# Designing an antibody Fv against a nucleotidyltransferase family protein

Target, a nucleotidyltransferase family protein from Hyphomicrobiales (possibly one domain of it): MRRDEVIARLKQAEPALRARGIRRAAVFGSVARGDNRPDSDIDILVEFEPGSEGSIYDYIRLKEYVASLFEGPVDVIDRDALKPHLRAPAARDTVYAF

Starting antibody Fv: VH: QVQLQESGPGLVAPSQSLSITCTVSGFSLTRYNVNWVRQPPGKGLEWLGMIKYDGSTVYNSALKSRLSISKDNSKSQVFLKMNSLHTDDTARYYCARRANQGLAYWGQGTTLTVSS VL: DIVLTQSPASLSASVGETVTITCRASGNLFGFSAWYQQKQGKSPQLLVYSASNLEDGVPSRFSGSGSGTQYSLKINSLQPEDFGSYYCQHSEAFIITFGGGTKLEIK

Backbone model:
């Protein structure tokens, strides 16, 4: 999928994602940079509303929900789960849908 | 060009097992999920389950104990198996693929009759 | 699991009329609804996705609308080729649910 298609899909899902405690959603990695491999995975970054994080079980269900928005391999990463030294590099390669 | 085609036994006796094959072309099973849907004569559509690109499966909860979906990526084939058949399992069976948040690509379907 | 209740189960209408088919959900769909047309003996055909987006090649006389738990398919100025069965559908976390269907017959 191209970057614009991923962003449009996330924007369409914004009300459902917000209802699940997601404050921000973005694409990052090769799709965000416009790298041209057709078999690249889709990397999605999510940020939670403060105080909305649930159990590990709730987190797994959320990842499955986000993955279900796309056809094929999707990697969903919680921004707050990134190690601190990785957050700035990830942010440079990130395009927010909302 | 995306295509899906179902093939199956046509007629099966009660209490036996169903095996239907979906052969796909125009896309890779390592990148896309495939869904199974059935339709009894004169009735509506019933989703049975799906197999994801990674081989994991999701099933209709009402049928989960009797269903098994598998695939062979190299042969571009998806398999539906259903055990303990009843006459109520008589239906047209479809495989389908999603696009744009809907099932945009369907096979022609194959009819299964469960009868003595 | 979400249950979709489609109404009416059948209706008769004349060419040129406008009809509306409704789909009521047991929970919020967040606009993730789809509509399908099925002519007798044929595979279902996607008409509308994400509540209101027309699939490529679908005539503009078809329109989808709705939010929350209430969704509708409207067909303006019915044509002879529009008669058949119509199904609403929802998907969430890979689970797919269909409505019971509406048979649209020529009067």
């Amino acid at each position: 999928m191209r970057r614009d298609e991923v962003i449009a899909r996330l924007k369409q899902a914004e009300p459902a994602l917000r209802a699940r405690g997601i404050r921000r959603a973005a694409v990052f990695g090769s799709v965000a940079r416009g790298d041209n491999r057709p078999d690249s995975d889709i990397d999605i970054l999510v940020e939670f509303e403060p105080g909305s994080e649930g159990s590990i079980y709730d987190y797994i269900r959320l990842k499955e929900y986000v993955a279900s928005l796309f056809e094929g391999p999707v990697d969903v990463i919680d921004r707050d789960a990134l190690k601190p030294h990785l957050r700035a590099p990830a942010a440079r390669d990130t395009v927010y849908a909302f | 060009q995306v295509q899906l085609q179902e093939s199956g036994p046509g007629l099966v006796a009660p209490s036996q097992s169903l095996s239907i094959t979906c052969t796909v072309s125009g896309f890779s099973l390592t990148r896309y999920n495939v869904n199974w849907v059935r339709q009894p004569p004169g009735k509506g559509l019933e989703w049975l389950g799906m197999i994801k690109y990674d081989g994991s499966t999701v099933y209709n909860s009402a049928l989960k104990s009797r269903l098994s979906i598998s695939k062979d990526n190299s042969k571009s084939q998806v398999f539906l198996k259903m055990n303990s058949l009843h006459t109520d399992d008589t239906a047209r069976y479809y495989c389908a693929r999603r696009a744009n948040q809907g099932l945009a690509y369907w096979g022609q379907g194959t009819t299964l009759t469960v009868s003595s | 699991d979400i249950v979709l209740t489609q109404s009416p189960a059948s209706l008769s209408a004349s060419v040129g009329e406008t009809v509306t088919i409704t789909c009521r959900a047991s929970g919020n769909l967040f606009g993730f609804s789809a509509w399908y047309q099925q002519k007798q003996g044929k595979s279902p055909q996607l008409l509308v996705y994400s509540a209101s987006n027309l699939e490529d090649g679908v005539p503009s006389r078809f329109s989808g609308s709705g939010s929350g738990t209430q969704y509708s398919l409207k067909i303006n100025s019915l044509q002879p080729e529009d008669f058949g069965s119509y199904y609403c559908q929802h998907s969430e976390a890979f689970i797919i649910t269909f409505g019971g269907g509406t048979k649209l017959e020529i009067k």

The site includes two helical stretches of the target, one running from Arg9 to Arg20 and the other from Glu64 to Leu69. Beside them lie the loop from Phe70 to Pro73, the strand residue Val74, and an acidic loop from Pro38 to Asp41.

Binder residues are marked HC (heavy chain) or LC (light chain), and unmarked residues belong to the target. Numbering is sequential along each chain, with no antibody numbering scheme. All structures and the effects of all changes are inferred from structure prediction, not measured. Each trial modifies the template, meaning the best design so far, and is compared with it.

## Contacts along the helices and the Pro73 loop

Trial 1 combines HC R98Y with LC F30K. HC Arg98, in CDR-H3, forms a salt bridge with Glu71 and a hydrogen bond to the Ser68 backbone, while lying near the like-charged Arg9. LC Phe30, in CDR-L1, rests on Pro15, Ala16 and Ala19. The variant is far less likely to bind, by the model, and has no reliable placement. Losing the salt bridge or putting a charge on a nonpolar patch could each be responsible.

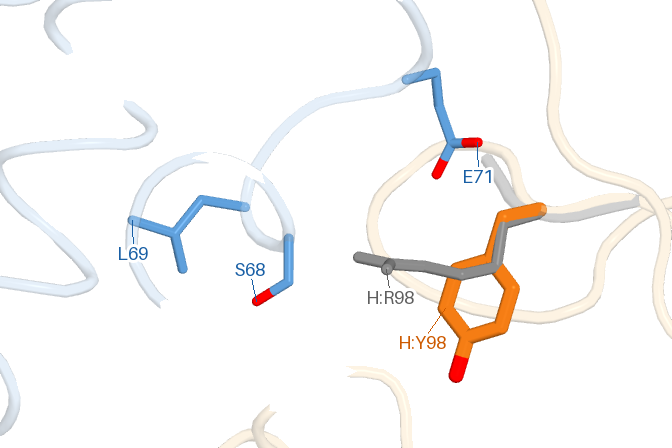
HC R98Y, overlaid on the template's pose near Ser68, Leu69 and Glu71, with the old side chain gray, the new one orange and target residues blue. Each close-up shows one of several predicted models, with close polar atoms joined by dashes; a bond that most other predictions lack is treated as absent in the text.

Trial 2 makes HC Y53R in CDR-H2, where the tyrosine lies against Gly72 and Pro73. The calculation strongly disfavors it, and no dependable complex emerges. Glycine and proline offer a surface that probably suits a flat ring better than a flexible, charged chain.

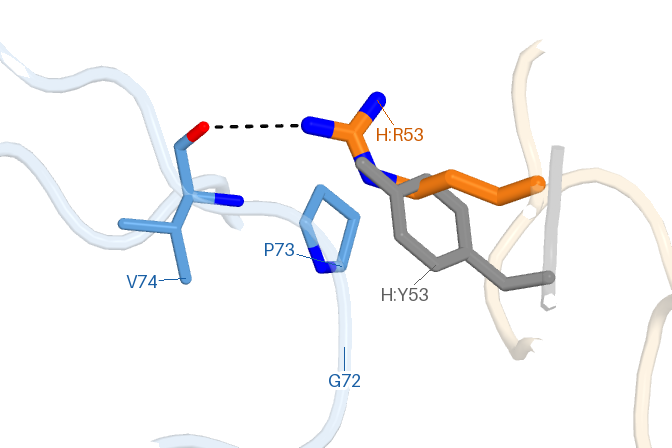
HC Y53R beside Gly72, Pro73 and Val74.

In trial 3, LC F94L replaces a CDR-L3 ring that covers Glu64, Ala67 and Ser68. The modelled interface deteriorates sharply, leaving the binder's position uncertain. Leucine is also hydrophobic, so the breadth or shape of the ring seems to matter.

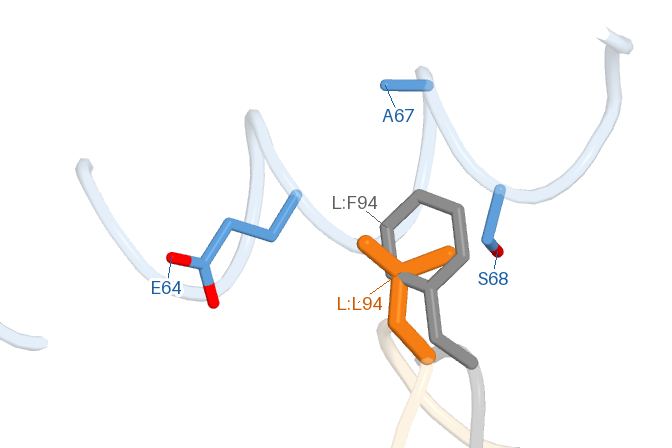
LC F94L with Glu64, Ala67 and Ser68.

Trial 4 pairs LC F30W with LC F32L. The first phenylalanine sits on Pro15, Ala16 and Ala19, and the second on Gln12, Ala13 and Leu69. This pair comes out far behind in the prediction, without a trustworthy pose. Tryptophan may be too large or leucine too small, but the trial cannot separate them.

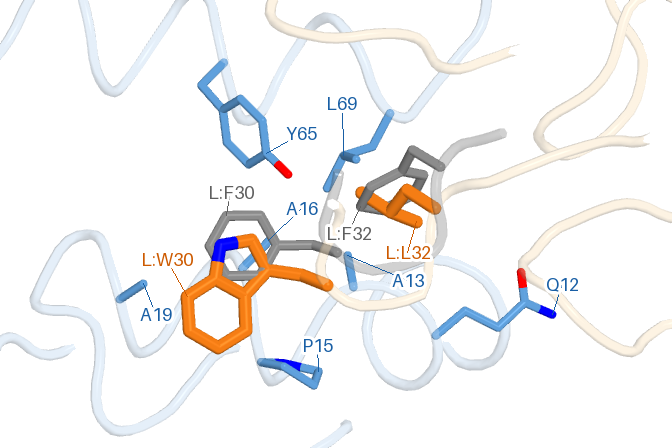
LC F30W and LC F32L among Gln12, Ala13, Pro15, Ala16, Ala19, Tyr65 and Leu69.

Trial 5 returns to the ring over Glu64, Ala67 and Ser68 with LC F94Q. The model finds binding much less likely and cannot settle on an arrangement. Glutamine can form hydrogen bonds but, like leucine, lacks the flat face that this stretch of helix appears to prefer.

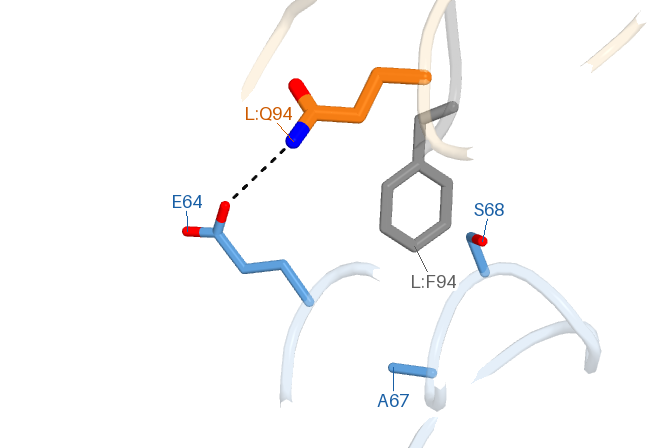
LC F94Q next to Glu64, Ala67 and Ser68.

## Charged contacts and their neighbors

Trial 6 tests HC K52R, at a CDR-H2 lysine that forms a salt bridge with Glu64. The prediction is essentially unchanged, so the template keeps lysine. Arginine makes the same bridge, although LC Phe94 loses its contact with Glu64. Either positive side chain seems able to serve here.

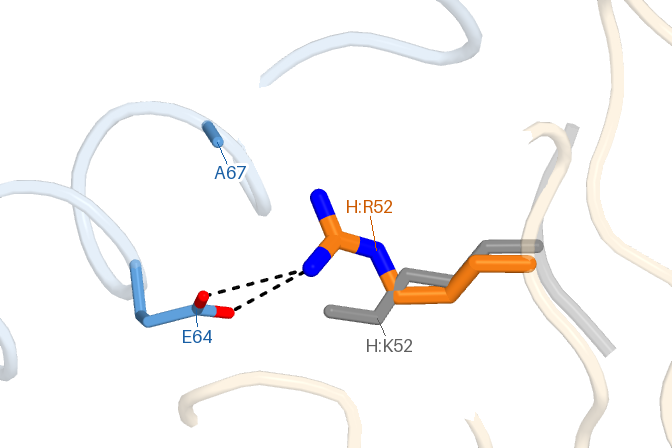
HC K52R with Glu64 and Ala67.

Trial 7 joins HC T30S to LC F30M. HC Thr30 only grazes Pro73, whereas LC Phe30 covers Pro15, Ala16 and Ala19. The combination is heavily disfavored by the calculation, and its docking is unresolved. Trading the ring for flexible methionine is the likelier cause, given the ring's more extensive contact, though neither change is tested alone.

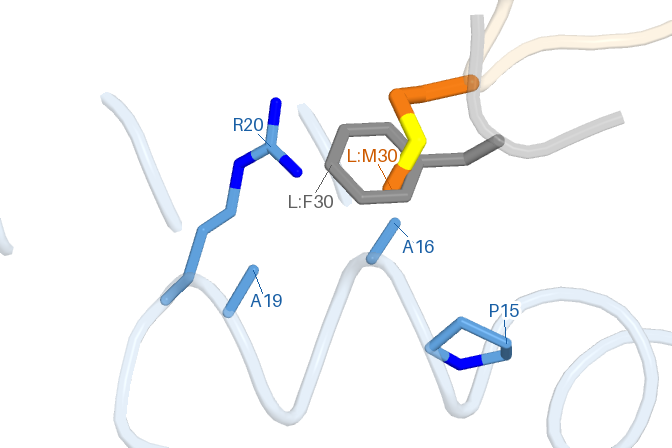
LC F30M near Pro15, Ala16, Ala19 and Arg20.

In trial 8, LC A93Q lengthens a CDR-L3 side chain that lightly brushes Tyr65 and Ser68. The variant falls well behind in the prediction, with no credible binding geometry. There may be little room between this loop and the helix, so even a residue with marginal contacts could be limited in size.

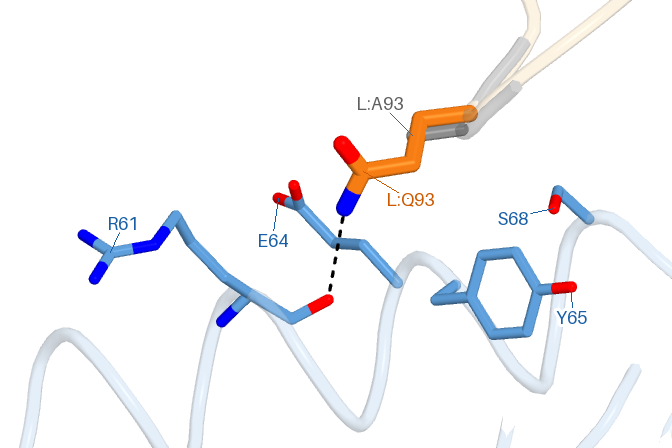
LC A93Q facing Arg61, Glu64, Tyr65 and Ser68.

Trial 9 makes HC R31N in CDR-H1. The arginine forms a salt bridge with Asp41, hydrogen-bonds to the backbone of Asp39 and Ser40, and leans on Asp39 and Pro73. Its own backbone also bonds to that of Gly72. The modelled interface deteriorates severely, and no stable placement is found. Short, neutral asparagine presumably supplies neither the reach nor the charge for this acidic loop.

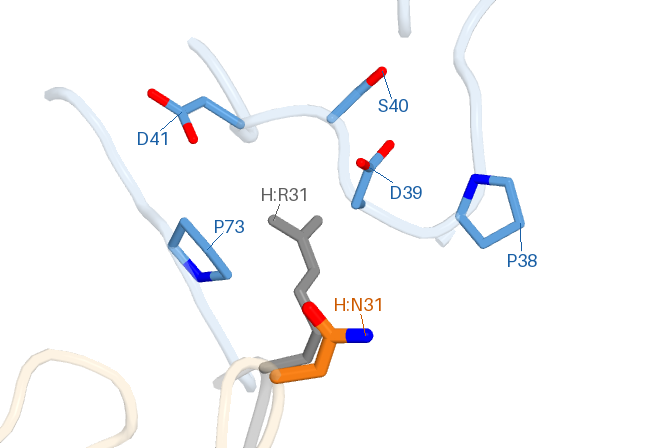
HC R31N with Pro38, Asp39, Ser40, Asp41 and Pro73.

Trial 10 combines HC Y32F and HC Y53D, altering the tyrosine on Glu71 and the one on Gly72 and Pro73. By the model, binding becomes far less likely, and the pose is indeterminate. Aspartate removes the ring, as arginine does in trial 2, and brings negative charge toward an acidic region. That could suffice, but the hydroxyl lost from HC Tyr32 may contribute.

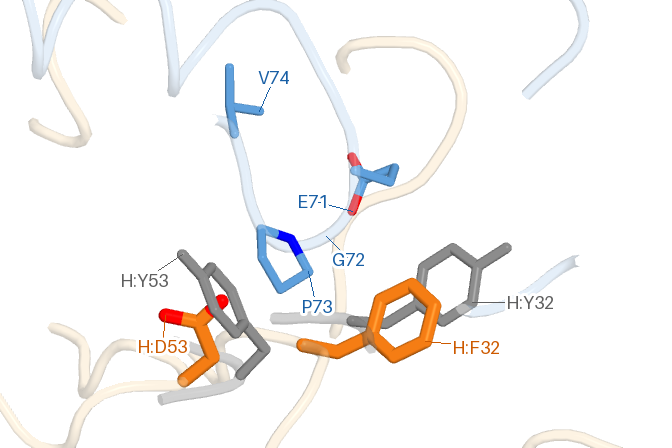
HC Y53D and HC Y32F around Glu71, Gly72, Pro73 and Val74.

## CDR-L3 and the heavy-chain loops

Trial 11, LC A93G, removes the methyl group from the alanine that skims Tyr65 and Ser68. The modelled interface improves greatly, and this design becomes the template. Glycine touches the same residues just as lightly, and LC Glu92 no longer rests on Tyr65, so the contacts do not explain the gain. Extra room or backbone freedom may let the loop settle better, which would also fit the glutamine result.

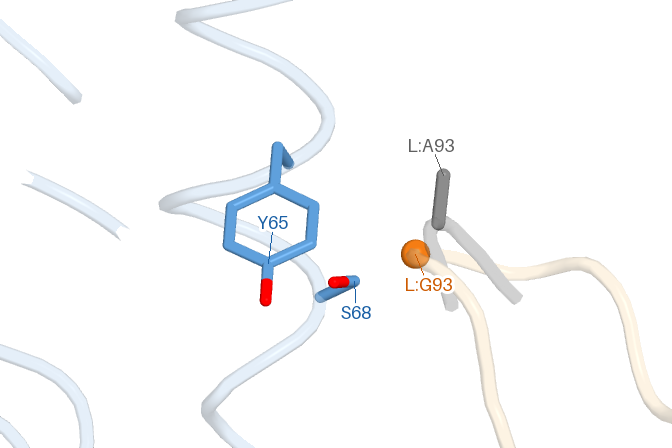
LC A93G beside Tyr65 and Ser68.

Trial 12 introduces HC S56K at a CDR-H2 position with no persistent target contact. The variant comes out level in the prediction and is not carried forward. Lysine finds no steady partner either, suggesting that this position lies outside the working interface.

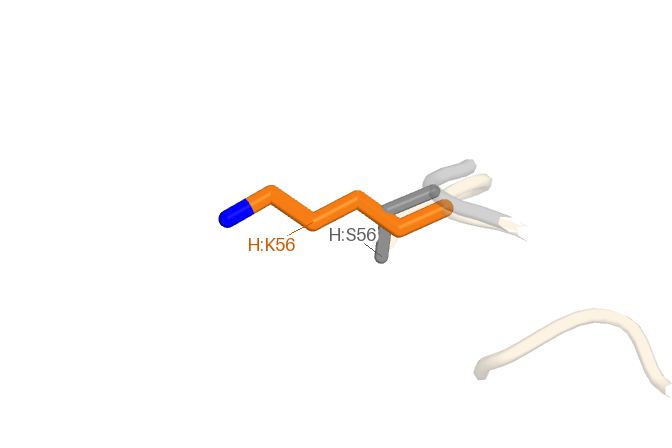
HC S56K, with no target residue close enough to be drawn.

Trial 13 makes two CDR-H3 changes, HC A99K and HC Q101L. The alanine just reaches Glu71, while the glutamine lies against Arg9 and hydrogen-bonds to the Leu69 backbone. The calculation favors the pair, and both join LC Gly93 in the template. HC Lys99 still meets Glu71 only lightly. HC Leu101 nestles against Arg9 and Leu69 and bonds through its backbone to Glu71, and HC Asn100 gains a hydrogen bond to Arg9. Better nonpolar packing may reseat the loop, and lysine may complement the nearby negative charge, but neither can take the credit alone.

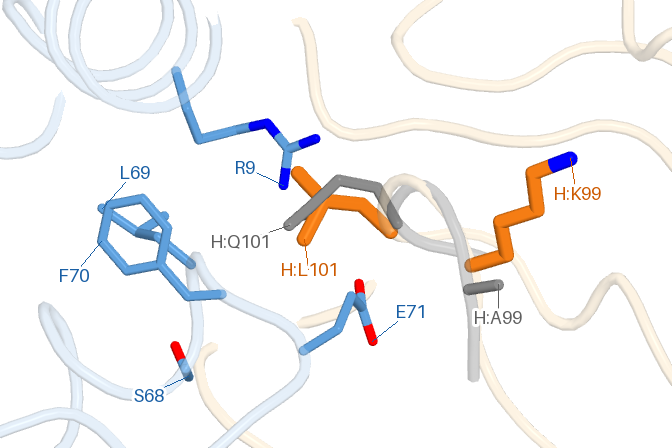
HC Q101L and HC A99K with Arg9, Ser68, Leu69, Phe70 and Glu71.

## The light chain against the helices

Trial 14 couples LC F30E with LC F94S, replacing the ring on Pro15, Ala16 and Ala19 and the ring now on Glu64 and Ser68. The variant is much less likely to bind, by the model, which offers no convincing complex. Both changes exchange aromatic surface for smaller polar groups, and either could account for the loss.

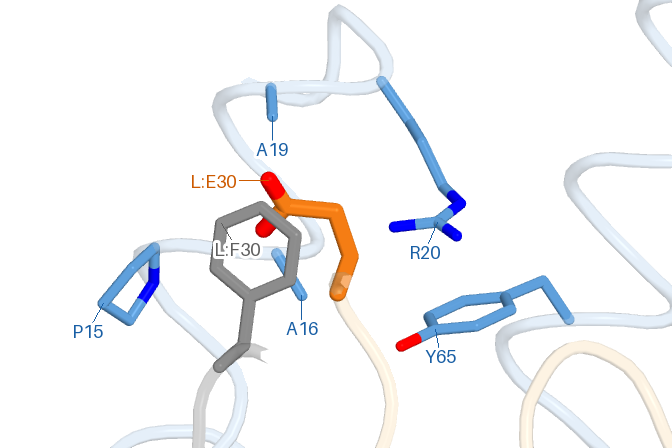
LC F30E, overlaid on the template's pose near Pro15, Ala16, Ala19, Arg20 and Tyr65.

In trial 15, LC S91Y enlarges a CDR-L3 residue that makes no lasting contact with the target. It comes out behind in the prediction. Tyrosine gains no steady contact, but HC Leu101 loses its backbone bond to Glu71, and HC Arg98 moves close to the like-charged Arg9. The added bulk may act indirectly by displacing CDR-H3.

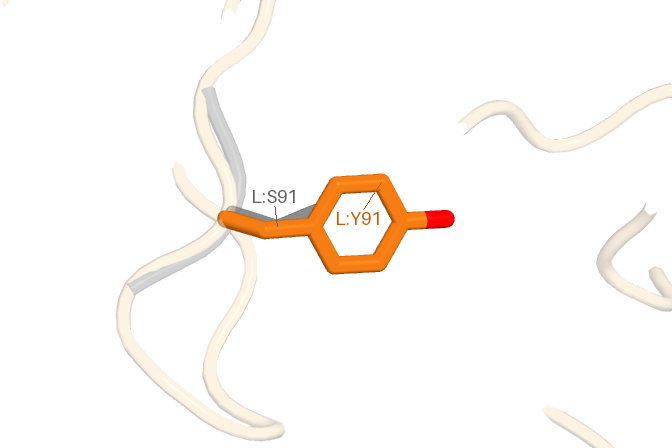
LC S91Y, with no target residue near enough to be shown.

Trial 16 combines HC Y32F, at the tyrosine on Glu71, with LC G93D, at the glycine grazing Tyr65 and Ser68. The modelled interface deteriorates. HC Phe32 has only a faint contact with Glu71. LC Asp93 presses on Tyr65, while LC Phe30 loses Ala19 and LC Phe94 loses Glu64. A side chain at LC 93 may push the neighboring rings out of place, though the heavy-chain change could share the blame.

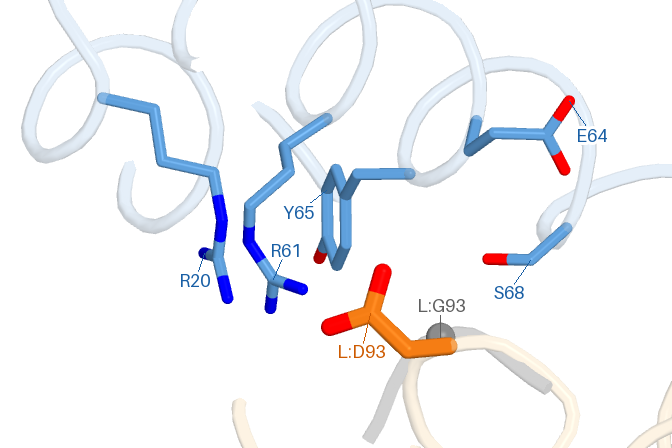
LC G93D among Arg20, Arg61, Glu64, Tyr65 and Ser68.

Trial 17 makes LC F30L alone, at the ring covering Pro15, Ala16 and Ala19. The change is disfavored by the calculation. Leucine keeps Ala16 and Ala19 and adds a backbone hydrogen bond to Tyr65, but it misses Pro15. The hydrogen bonds from LC Ser50 to Gln12 and from HC Leu101 to Glu71 also disappear. Phenylalanine probably fits this patch in a way that helps position the whole Fv.

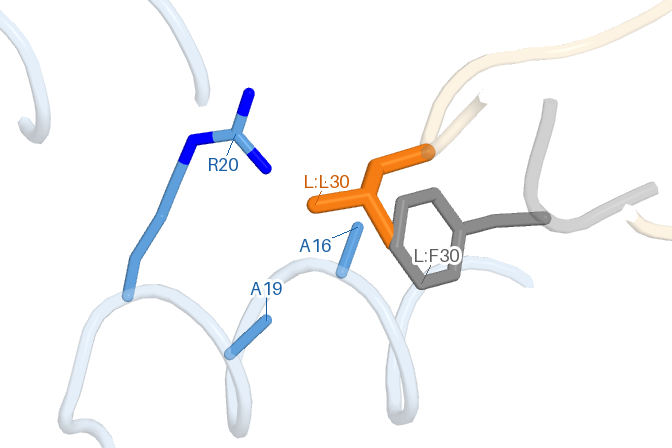
LC F30L near Ala16, Ala19 and Arg20, with the template laid onto the new pose.

## The interface as a whole

The best design comes from trial 13 and carries LC A93G, HC A99K and HC Q101L. It comes out far ahead of the start in the prediction, and its modelled interface is moderately confident.

Final design: VH: QVQLQESGPGLVAPSQSLSITCTVSGFSLTRYNVNWVRQPPGKGLEWLGMIKYDGSTVYNSALKSRLSISKDNSKSQVFLKMNSLHTDDTARYYCARRKNLGLAYWGQGTTLTVSS VL: DIVLTQSPASLSASVGETVTITCRASGNLFGFSAWYQQKQGKSPQLLVYSASNLEDGVPSRFSGSGSGTQYSLKINSLQPEDFGSYYCQHSEGFIITFGGGTKLEIK

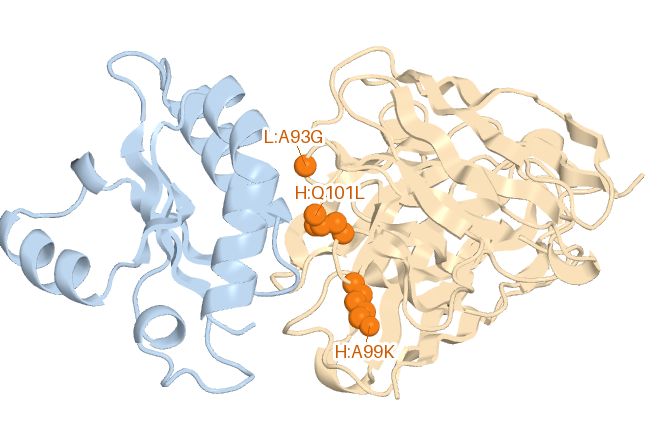
The whole final complex, with the target pale blue, the binder pale orange and the side chains that differ from the start as orange spheres.

The predictions favor aromatic rings on the target's helices and proline-containing loop: LC Phe30 on Pro15, Ala16 and Ala19, LC Phe94 on Glu64 and Ser68, and HC Tyr53 on Gly72 and Pro73. LC Phe32 and HC Tyr32 also pack on the target, though neither is tested alone.

Acidic residues are met by long, positive side chains: HC Arg31 at Asp41, lysine or arginine at HC 52 for Glu64, and HC Arg98 at Glu71, the last altered only in a pair. LC Glu92 with Arg20 and LC Ser50 with Gln12 add polar contacts that no trial changes directly.

The calculation prefers glycine at LC 93, serine over tyrosine at LC 91, and HC Lys99 together with HC Leu101 near Arg9, Leu69 and Glu71. It argues against replacing the rings with aliphatic or polar side chains, swapping HC Arg31 for a short neutral residue, and adding bulk at LC 91 or LC 93.